Scientist: How does this antibody Fv sit on cytochrome C from Aquaspirillaceae?

Target: MKLRWMLSAATLLLLTQAQAADPKAVEAMMQKNGCFACHSVEQKIIGPSYRDVAKRYAGQPEMVAKLVTKVKNGGGGVWGNMGMPPHPTLKDDDIHAMIDWVLKH

Starting design: VH: QITLKESGPTLVKPTQTLTLTCTFSGFSSSTSFVIDSWIRQPPGKALEWLASIFFIDPKVNNPSLKSRLTVTKDTSKNQVVLTMTNMDPVDTATYYCARSASPAGSDGSIVIWGQGTLVTVSS VL: DIQMTQSPSSLSTSVGDRVTITCRASQDIDNALAWYQQKPGKAPKLLIYAADKLQSGVASRFSGSGSGTDFTFTISSLQPEDVATYFCQQVEKYPYTFGQGTKLEIK

Folding the sequences together gives this model.
């Protein structure tokens, strides 16, 4: 029965419709929301560099949900006593796309 | 050396609006990336965080006081201003301002507090 | 809001003694905890951030440990100038909240 291969092809097409946002669109969204005022890819400003964030959470896919919550609610702790402001109007899916972009560095 | 000084009235009546000013001195232009906060301490009680303002002007207020608090900054005067409406005797406290900054390439922060100013709310 | 509970509320001990103060958070705050020292009539001074990191310029006799909900602050050998009230503060979530304080005295 080759139905499994046909279903696998259709399932693969559904999986290849992953919600990965265009990196330039994610960067523009991050710029619009003020992320780069406190962060940069290579160097710490007020907040950690995105390279340092990616390094700290490398190999920890379970931390993505916690990072999404951290961006939404704001706060500090891990990187020092300085807090990030909350972003309550950002959609969780948009924050997730930003975190995916950050963690690829 | 960076120092902070709170100024404003020390006695206000119930229902009045309190305005406190924090003036910073001894800073350099390289400290433009800072977070400024207001914290109060009622006599004999725990410290209470009131609000923070970021250099890009996002603000975070304590939700229990949200409608009563306004924090603004004037970088040309090196000042951060707290406004708190509808004062009540339970708001009697020492009010502190504080500045936090993270040096580049460090995971530590520099935190400096003012000396505080006692505000008494009494009829 | 996250409640921070310190223990003990007061402590009287001798110069040279080891001092231990604990702080419990009502929910998981990871390592987002700071320890402050406040001397009478003075502003708080940050001693420890991120649960176990010593602030620049702070004496090495001060230390912190813990994560999640249970945290410990230690003075390895009490000095006369350490007479103060000590507070923990969580910085995981707004509003930031403080413990009620531990008043430390020398007998």
């Amino acid at each position: 029965m080759k139905l499994r291969w046909m279903l696998s092809a259709a399932t693969l097409l559904l999986l290849t419709q992953a919600q990965a946002a265009d990196p330039k669109a994610v960067e523009a969204m991050m710029q619009k929301n003020g992320c780069f005022a406190c962060h940069s890819v290579e160097q710490k400003i007020i907040g950690p560099s995105y390279r340092d964030v990616a390094k700290r959470y490398a190999g920890q896919p379970e931390m993505v949900a916690k990072l999404v919550t951290k961006v939404k609610n704001g706060g500090g702790g891990v990187w020092g006593n300085m807090g990030m402001p909350p972003h309550p109007t950002l959609k969780d899916d948009d924050i997730h796309a930003m975190i995916d972009w950050v963690l690829k560095h | 050396q960076i120092t902070l000084k709170e100024s404003g009235p020390t006695l206000v009546k119930p229902t009045q609006t309190l305005t406190l000013t924090c003036t910073f001195s001894g800073f350099s232009s390289s400290t433009s990336f800072v977070i400024d906060s207001w914290i109060r301490q009622p006599p004999g009680k725990a410290l209470e965080w009131l609000a923070s303002i970021f250099f890009i002007d996002p603000k975070v207020n304590n939700p229990s006081l949200k409608s009563r608090l306004t924090v603004t900054k004037d970088t040309s005067k090196n000042q951060v201003v707290l406004t708190m409406t509808n004062m009540d005797p339970v708001d009697t406290a020492t009010y502190y301002c504080a500045r936090s900054a993270s040096p580049a390439g460090s995971d530590g922060s520099i935190v400096i507090w003012g000396q505080g100013t006692l505000v008494t709310v009494s009829s | 809001d996250i409640q921070m509970t310190q223990s003990p509320s007061s402590l009287s001990t001798s110069v040279g003694d080891r001092v231990t103060i604990t702080c419990r958070a009502s929910q998981d705050i990871d390592n987002a905890l700071a320890w402050y020292q406040q001397k009478p009539g003075k502003a708080p001074k940050l001693l420890i951030y991120a649960a176990d990191k010593l602030q620049s310029g702070v004496a090495s006799r001060f230390s912190g440990s813990g994560s999640g909900t249970d945290f410990t602050f230690t003075i390895s050998s009490l000095q006369p100038e350490d007479v103060a009230t000590y507070f923990c503060q969580q910085v995981e979530k707004y509003p930031y909240t403080f413990g009620q304080g531990t008043k430390l005295e020398i007998k």

Colleague: Every structure and outcome here is computed, without experimental confirmation. Numbering runs sequentially along each chain. Heavy-chain F33, I35, F54 and F55 cover a mostly hydrophobic target surface including I45, I46, M82 and P85. The light chain follows the target's glycine-rich loop from G74 to N81, and light-chain E92 forms a salt bridge with target K70.

Scientist: What happens with heavy-chain S100D and light-chain V91A?

Colleague: Predicted affinity is higher, and this candidate becomes the running best. The smaller alanine keeps the backbone hydrogen bond to target G76, while the aspartate only grazes target M82, where serine packed. Elsewhere, light-chain D28 gains a salt bridge to target K66, and light-chain D30 a hydrogen bond to target Y57. Neither change can be credited alone.

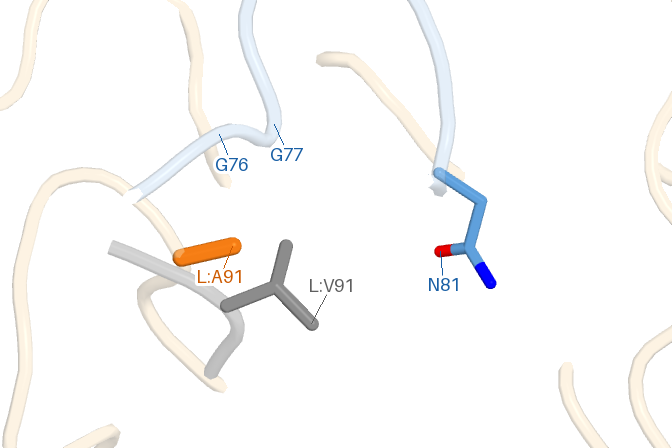
Light-chain V91A, old side chain gray and new orange, with target G76, G77 and N81 in blue. Each close-up shows one of several predicted models, with close polar atoms joined by dashes; a bond that most other predictions lack is treated as absent in the text.

Scientist: And heavy-chain S106Y with light-chain Y96Q?

Colleague: The prediction is about level, so the running best stays. The new tyrosine loses serine's faint contact with target K44, and the glutamine trades marginal loop contacts for another at target N81.

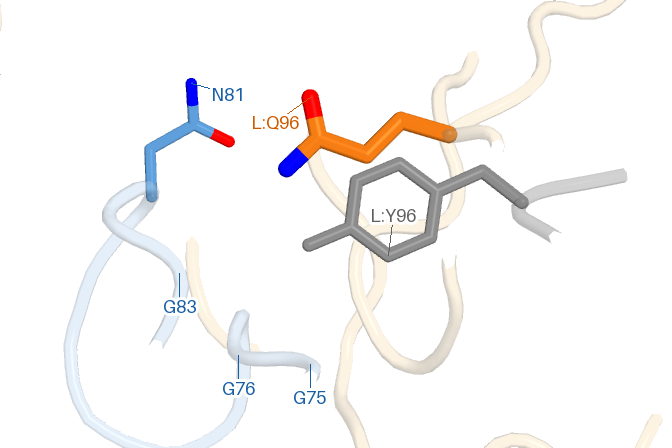
Light-chain Y96Q with target G75, G76, N81 and G83.

Scientist: What about heavy-chain P58V and V60L?

Colleague: Predicted affinity hardly moves, and neither is kept. The new valine touches target P86 where proline touched P85, and the leucine retains the P86 contact, so the packing remains nonpolar.

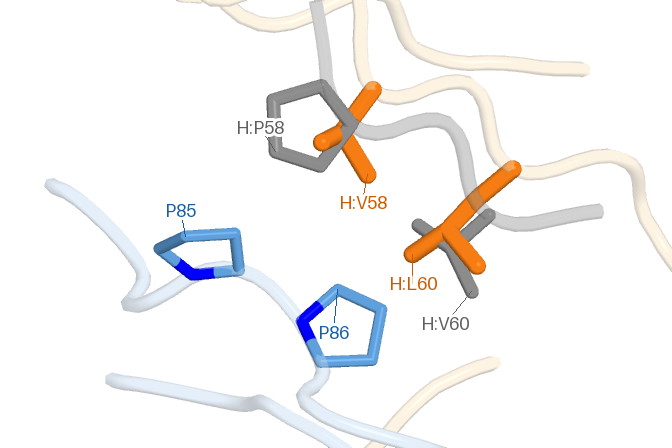
Heavy-chain P58V and V60L with target P85 and P86.

Scientist: How do heavy-chain V34W, F54Q and S109Y fare?

Colleague: They underperform badly in silico, with no reliable placement on the target. Heavy-chain F54 lies against target M84, P85 and P86, which polar glutamine may suit poorly. The added rings could also crowd target M82.

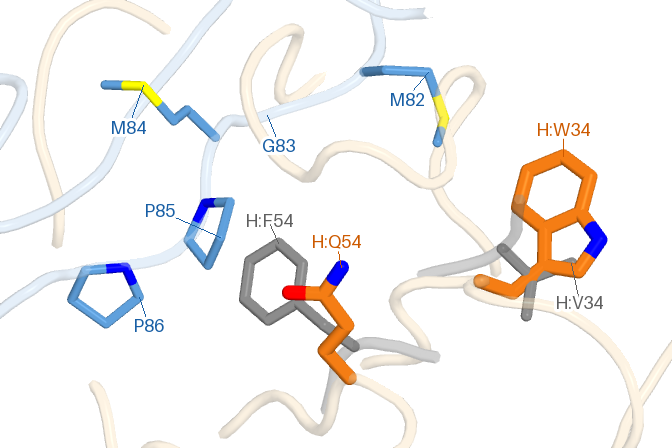
Heavy-chain F54Q and V34W, laid onto the earlier pose, with target M82 through P86.

Scientist: Take heavy-chain F33Y with light-chain D30G.

Colleague: That pair is predicted to bind worse. The ring shifts from target I46 to I45. Glycine gives up the aspartate's salt bridge to target R56, hydrogen bond to Y57 and packing against V78, a plausible source of the decline.

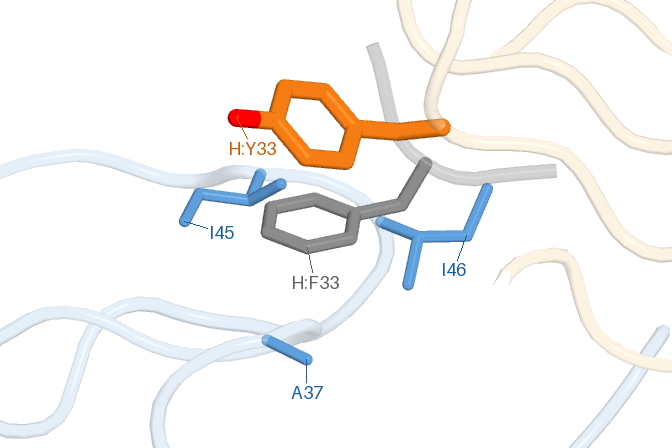
Heavy-chain F33Y, the old binder laid onto the new pose, with target A37, I45 and I46.

Scientist: And heavy-chain V34Y with light-chain A91L?

Colleague: It roughly ties in the prediction and is not carried forward. Tyrosine, like valine, only brushes target M82. Leucine keeps the backbone bond to target G76 and adds contact with N81, without evident benefit.

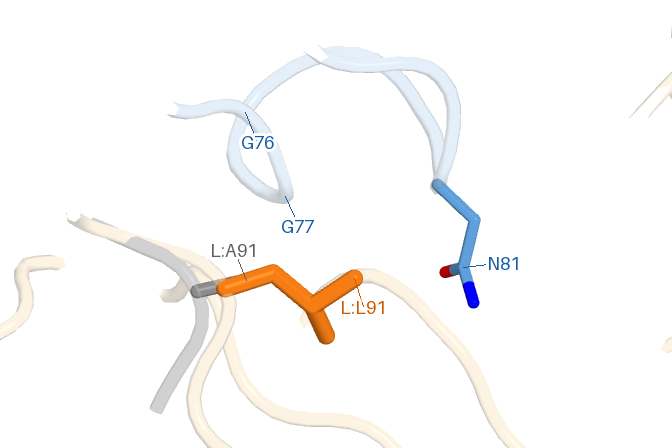
Light-chain A91L with target G76, G77 and N81.

Scientist: What do heavy-chain D100E and light-chain A91G do?

Colleague: The modelled interaction gets much weaker, and the pose is too uncertain to read. Glycine might loosen the backbone that bonds to target G76, or the longer acid might fit poorly beside target N81 and M82.

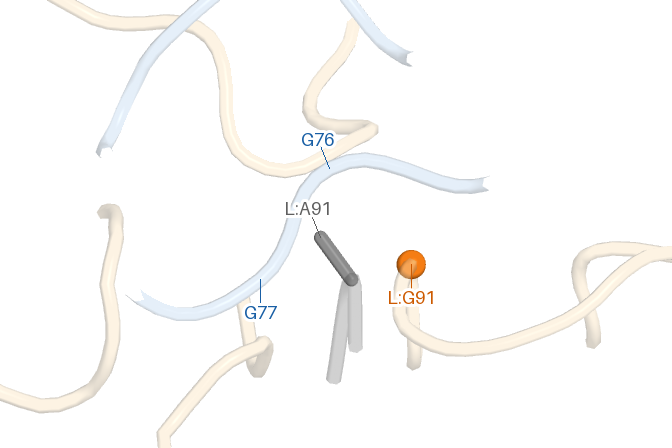
Light-chain A91G with target G76 and G77.

Scientist: How about heavy-chain V34A with light-chain D30A and Y94S?

Colleague: This candidate comes out far behind in the prediction, without a dependable pose. It removes both the acid that pairs with target R56 and the ring lying over target G74 and G75. Either loss could matter.

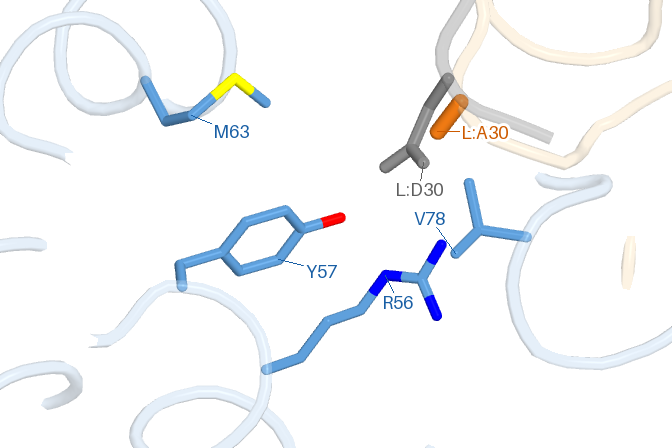
Light-chain D30A, laid onto the earlier pose, with target R56, Y57, M63 and V78.

Scientist: And heavy-chain P58D with A104P?

Colleague: It outperforms the running best in silico and replaces it. Aspartate still rests against target P85, and the new proline just reaches target I45. Light-chain Y94 gains a hydrogen bond to the target's M84 backbone, while light-chain D30 loses its bond to target Y57. These contacts do not clearly explain the gain.

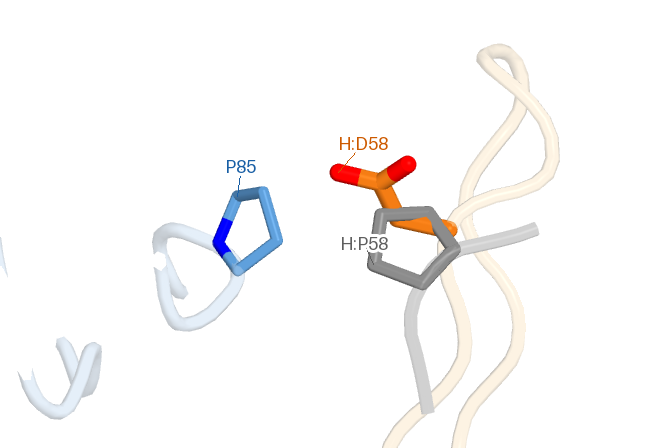
Heavy-chain P58D with target P85.

Scientist: What comes of heavy-chain S102A and light-chain D30E?

Colleague: The modelled interaction gets stronger, and both are carried forward. Alanine sits against target M82 as serine did. Glutamate, one carbon longer, keeps the salt bridge to target R56, restores the Y57 hydrogen bond and adds packing against Y57, M63 and K66. That reach is a plausible explanation, though the change is not isolated.

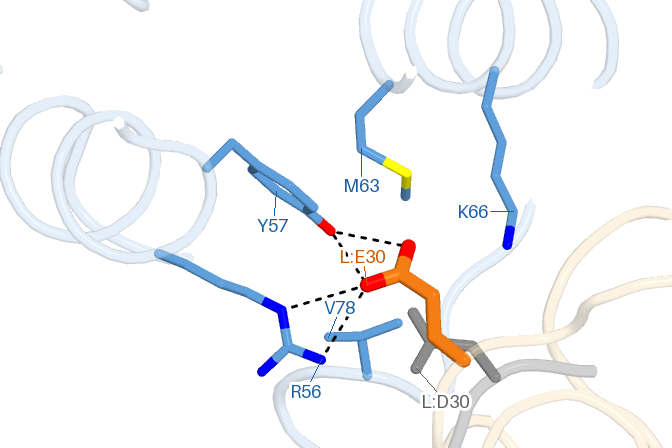
Light-chain D30E with target R56, Y57, M63, K66 and V78.

Scientist: Consider heavy-chain I35L with light-chain E30R and Y96F.

Colleague: Predicted affinity is far lower, and no trustworthy pose emerges. Arginine would bring positive charge toward target R56 and K66, suggesting repulsion. The leucine could also disturb packing against target M82 and G83.

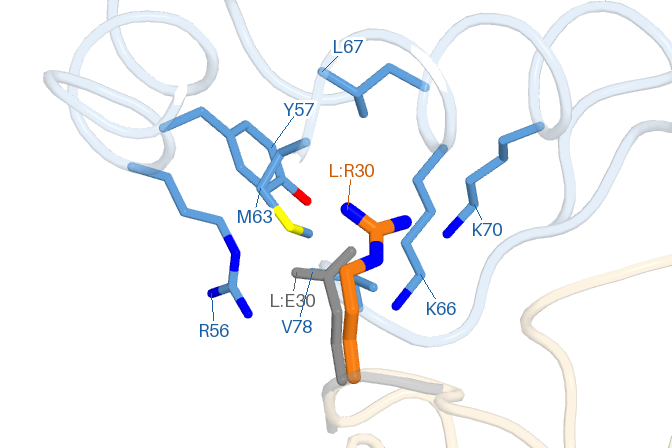
Light-chain E30R, laid onto the earlier pose, with target residues including R56, Y57 and K66.

Scientist: And heavy-chain S106Y with light-chain E30W?

Colleague: It is predicted to bind much worse. Tryptophan still contacts target M63, K66 and V78 but loses the polar bonds to R56 and Y57. The tyrosine only skims target K44 and appeared earlier in a level candidate, so losing the acid is the likelier cause.

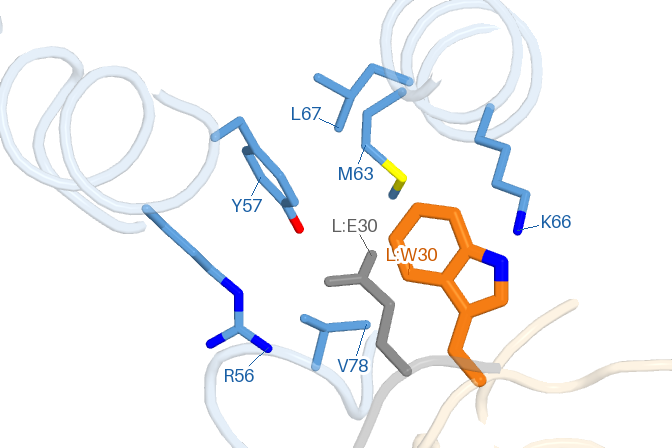
Light-chain E30W with target residues including R56, Y57, M63 and K66.

Scientist: What about heavy-chain F54L, P104F and S106E?

Colleague: They underperform by a wide margin in silico. Leucine holds target P85 but loses M84, and heavy-chain D58 also leaves target P85. The new phenylalanine meets target I46 and the glutamate's backbone bonds to target K44, apparently without compensating.

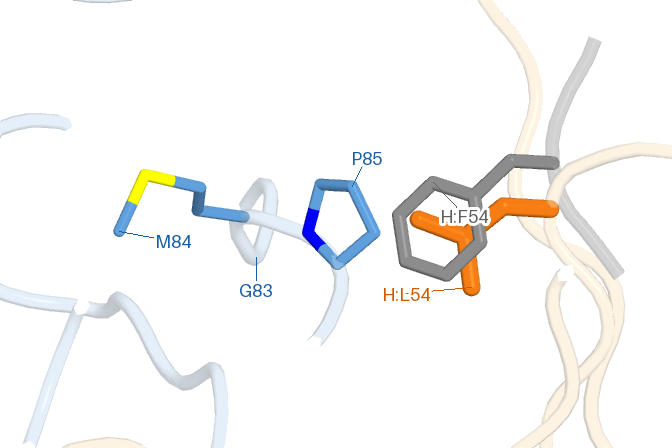
Heavy-chain F54L with target G83, M84 and P85.

Scientist: How does heavy-chain F33V do with light-chain N31I?

Colleague: The pair comes out behind in the prediction. Valine touches target I46 but no longer spans to I45. Isoleucine stays against target V78 but cannot make asparagine's hydrogen bonds to R56 and the V78 backbone.

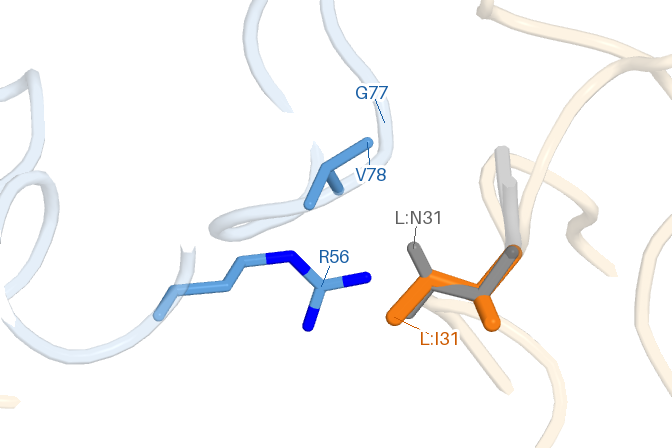
Light-chain N31I with target R56, G77 and V78.

Scientist: And heavy-chain V60A with light-chain N31I and E92D?

Colleague: This candidate is predicted to bind better and becomes the running best. Alanine still touches target P86, and isoleucine loses the same hydrogen bonds as before. The shorter acid no longer packs against target K70 but keeps that salt bridge and the G76 backbone bond. Light-chain K93 now meets target T69 and K70, and light-chain Y96 meets target G75. The loop may sit more snugly, but the gain belongs to the combination.

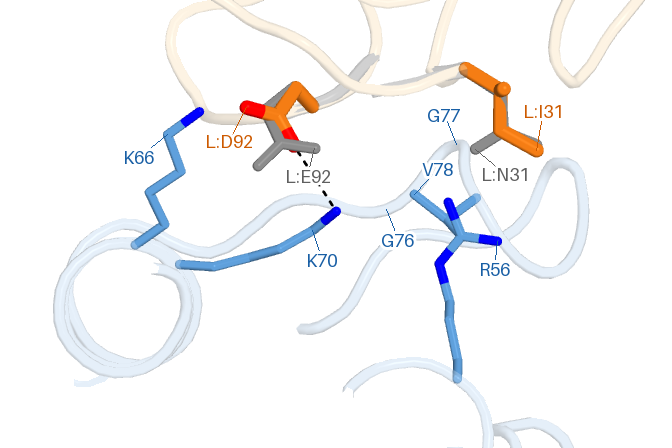
Light-chain E92D and N31I with target residues including R56, K70, G76 and V78.

Scientist: What happens with light-chain A91H and Y94V?

Colleague: The modelled interaction gets weaker. Histidine adds a hydrogen bond to the target's N81 backbone, but valine loses the tyrosine's packing over target G74 and G75 and its backbone bond to G74. A flat ring probably suits that exposed backbone better.

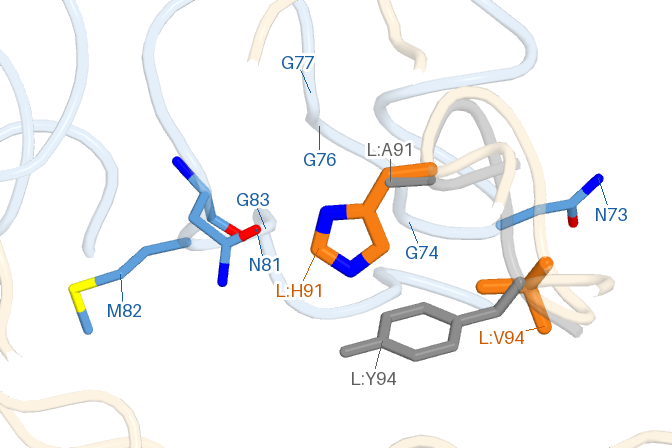
Light-chain A91H and Y94V with target residues including G74, G76 and N81.

Scientist: And light-chain D92E with K93R?

Colleague: Predicted affinity is about the same, so neither is kept. Either acid pairs with target K70, although glutamate loses the G76 backbone bond here. Arginine keeps lysine's contacts and extends to target N73.

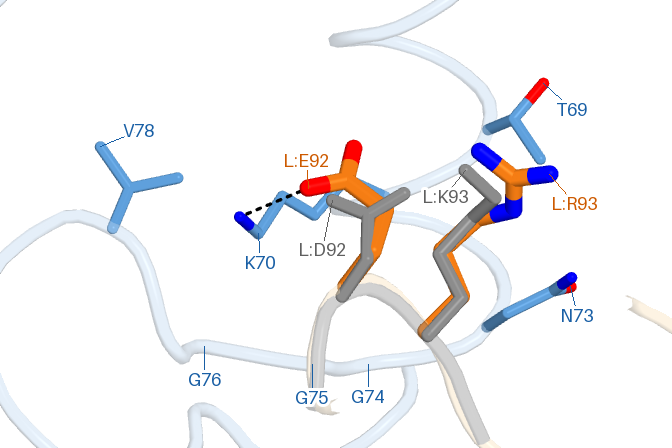
Light-chain K93R and D92E with target residues including T69, K70, N73 and G76.

Scientist: How about light-chain A50L and Q55N?

Colleague: They come out far behind in the prediction. Leucine gains packing against target V78 and G80, but the shorter amide loses its hydrogen bond to target N81. Light-chain E30 also loses its bonds to target R56 and Y57, perhaps because the added bulk shifts the fit.

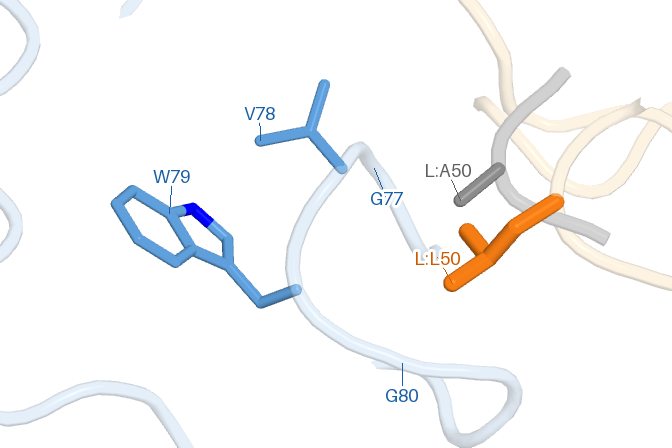
Light-chain A50L with target G77, V78, W79 and G80.

Scientist: Which design is best overall?

Colleague: The one carrying heavy-chain P58D, V60A, S100D, S102A and A104P with light-chain D30E, N31I, V91A and E92D. It is predicted to bind far better than the start, with a confidently modelled interface.

Final design: VH: QITLKESGPTLVKPTQTLTLTCTFSGFSSSTSFVIDSWIRQPPGKALEWLASIFFIDDKANNPSLKSRLTVTKDTSKNQVVLTMTNMDPVDTATYYCARDAAPPGSDGSIVIWGQGTLVTVSS VL: DIQMTQSPSSLSTSVGDRVTITCRASQDIEIALAWYQQKPGKAPKLLIYAADKLQSGVASRFSGSGSGTDFTFTISSLQPEDVATYFCQQADKYPYTFGQGTKLEIK

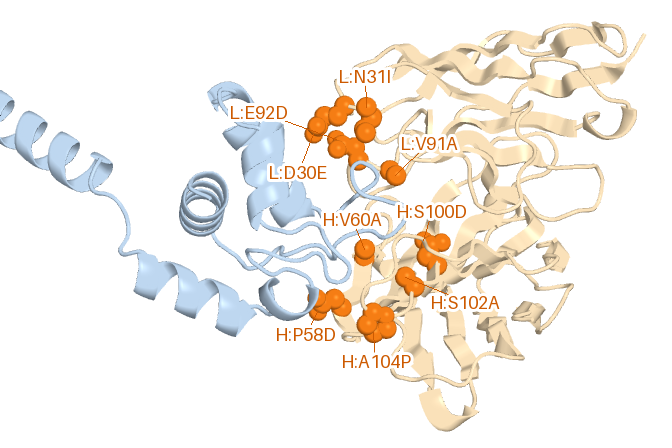
The whole final complex, target pale blue and binder pale orange, with side chains that differ from the start as orange spheres.

Scientist: So what does this target want from a binder?

Colleague: The predictions favor acids facing its basic helical residues: light-chain E30 at target R56 and Y57, light-chain D28 at target K66, and either acid at light-chain 92 for target K70. Along the target's glycine-rich loop, they favor backbone hydrogen bonds from light-chain 91, 92 and 94, with a ring at 94. Light-chain Q55 and heavy-chain S109 supply polar partners for target N81, while heavy-chain F33, I35 and F54 cover the hydrophobic surface.

Because the changes come in groups, single-position lessons remain inferences. Still, the predictions argue against removing or reversing the charge at light-chain 30, or replacing the rings at heavy-chain 33 and 54 and light-chain 94 with smaller side chains. They also suggest caution with glycine at light-chain 91, bulk at light-chain 50 and a shorter amide at light-chain 55.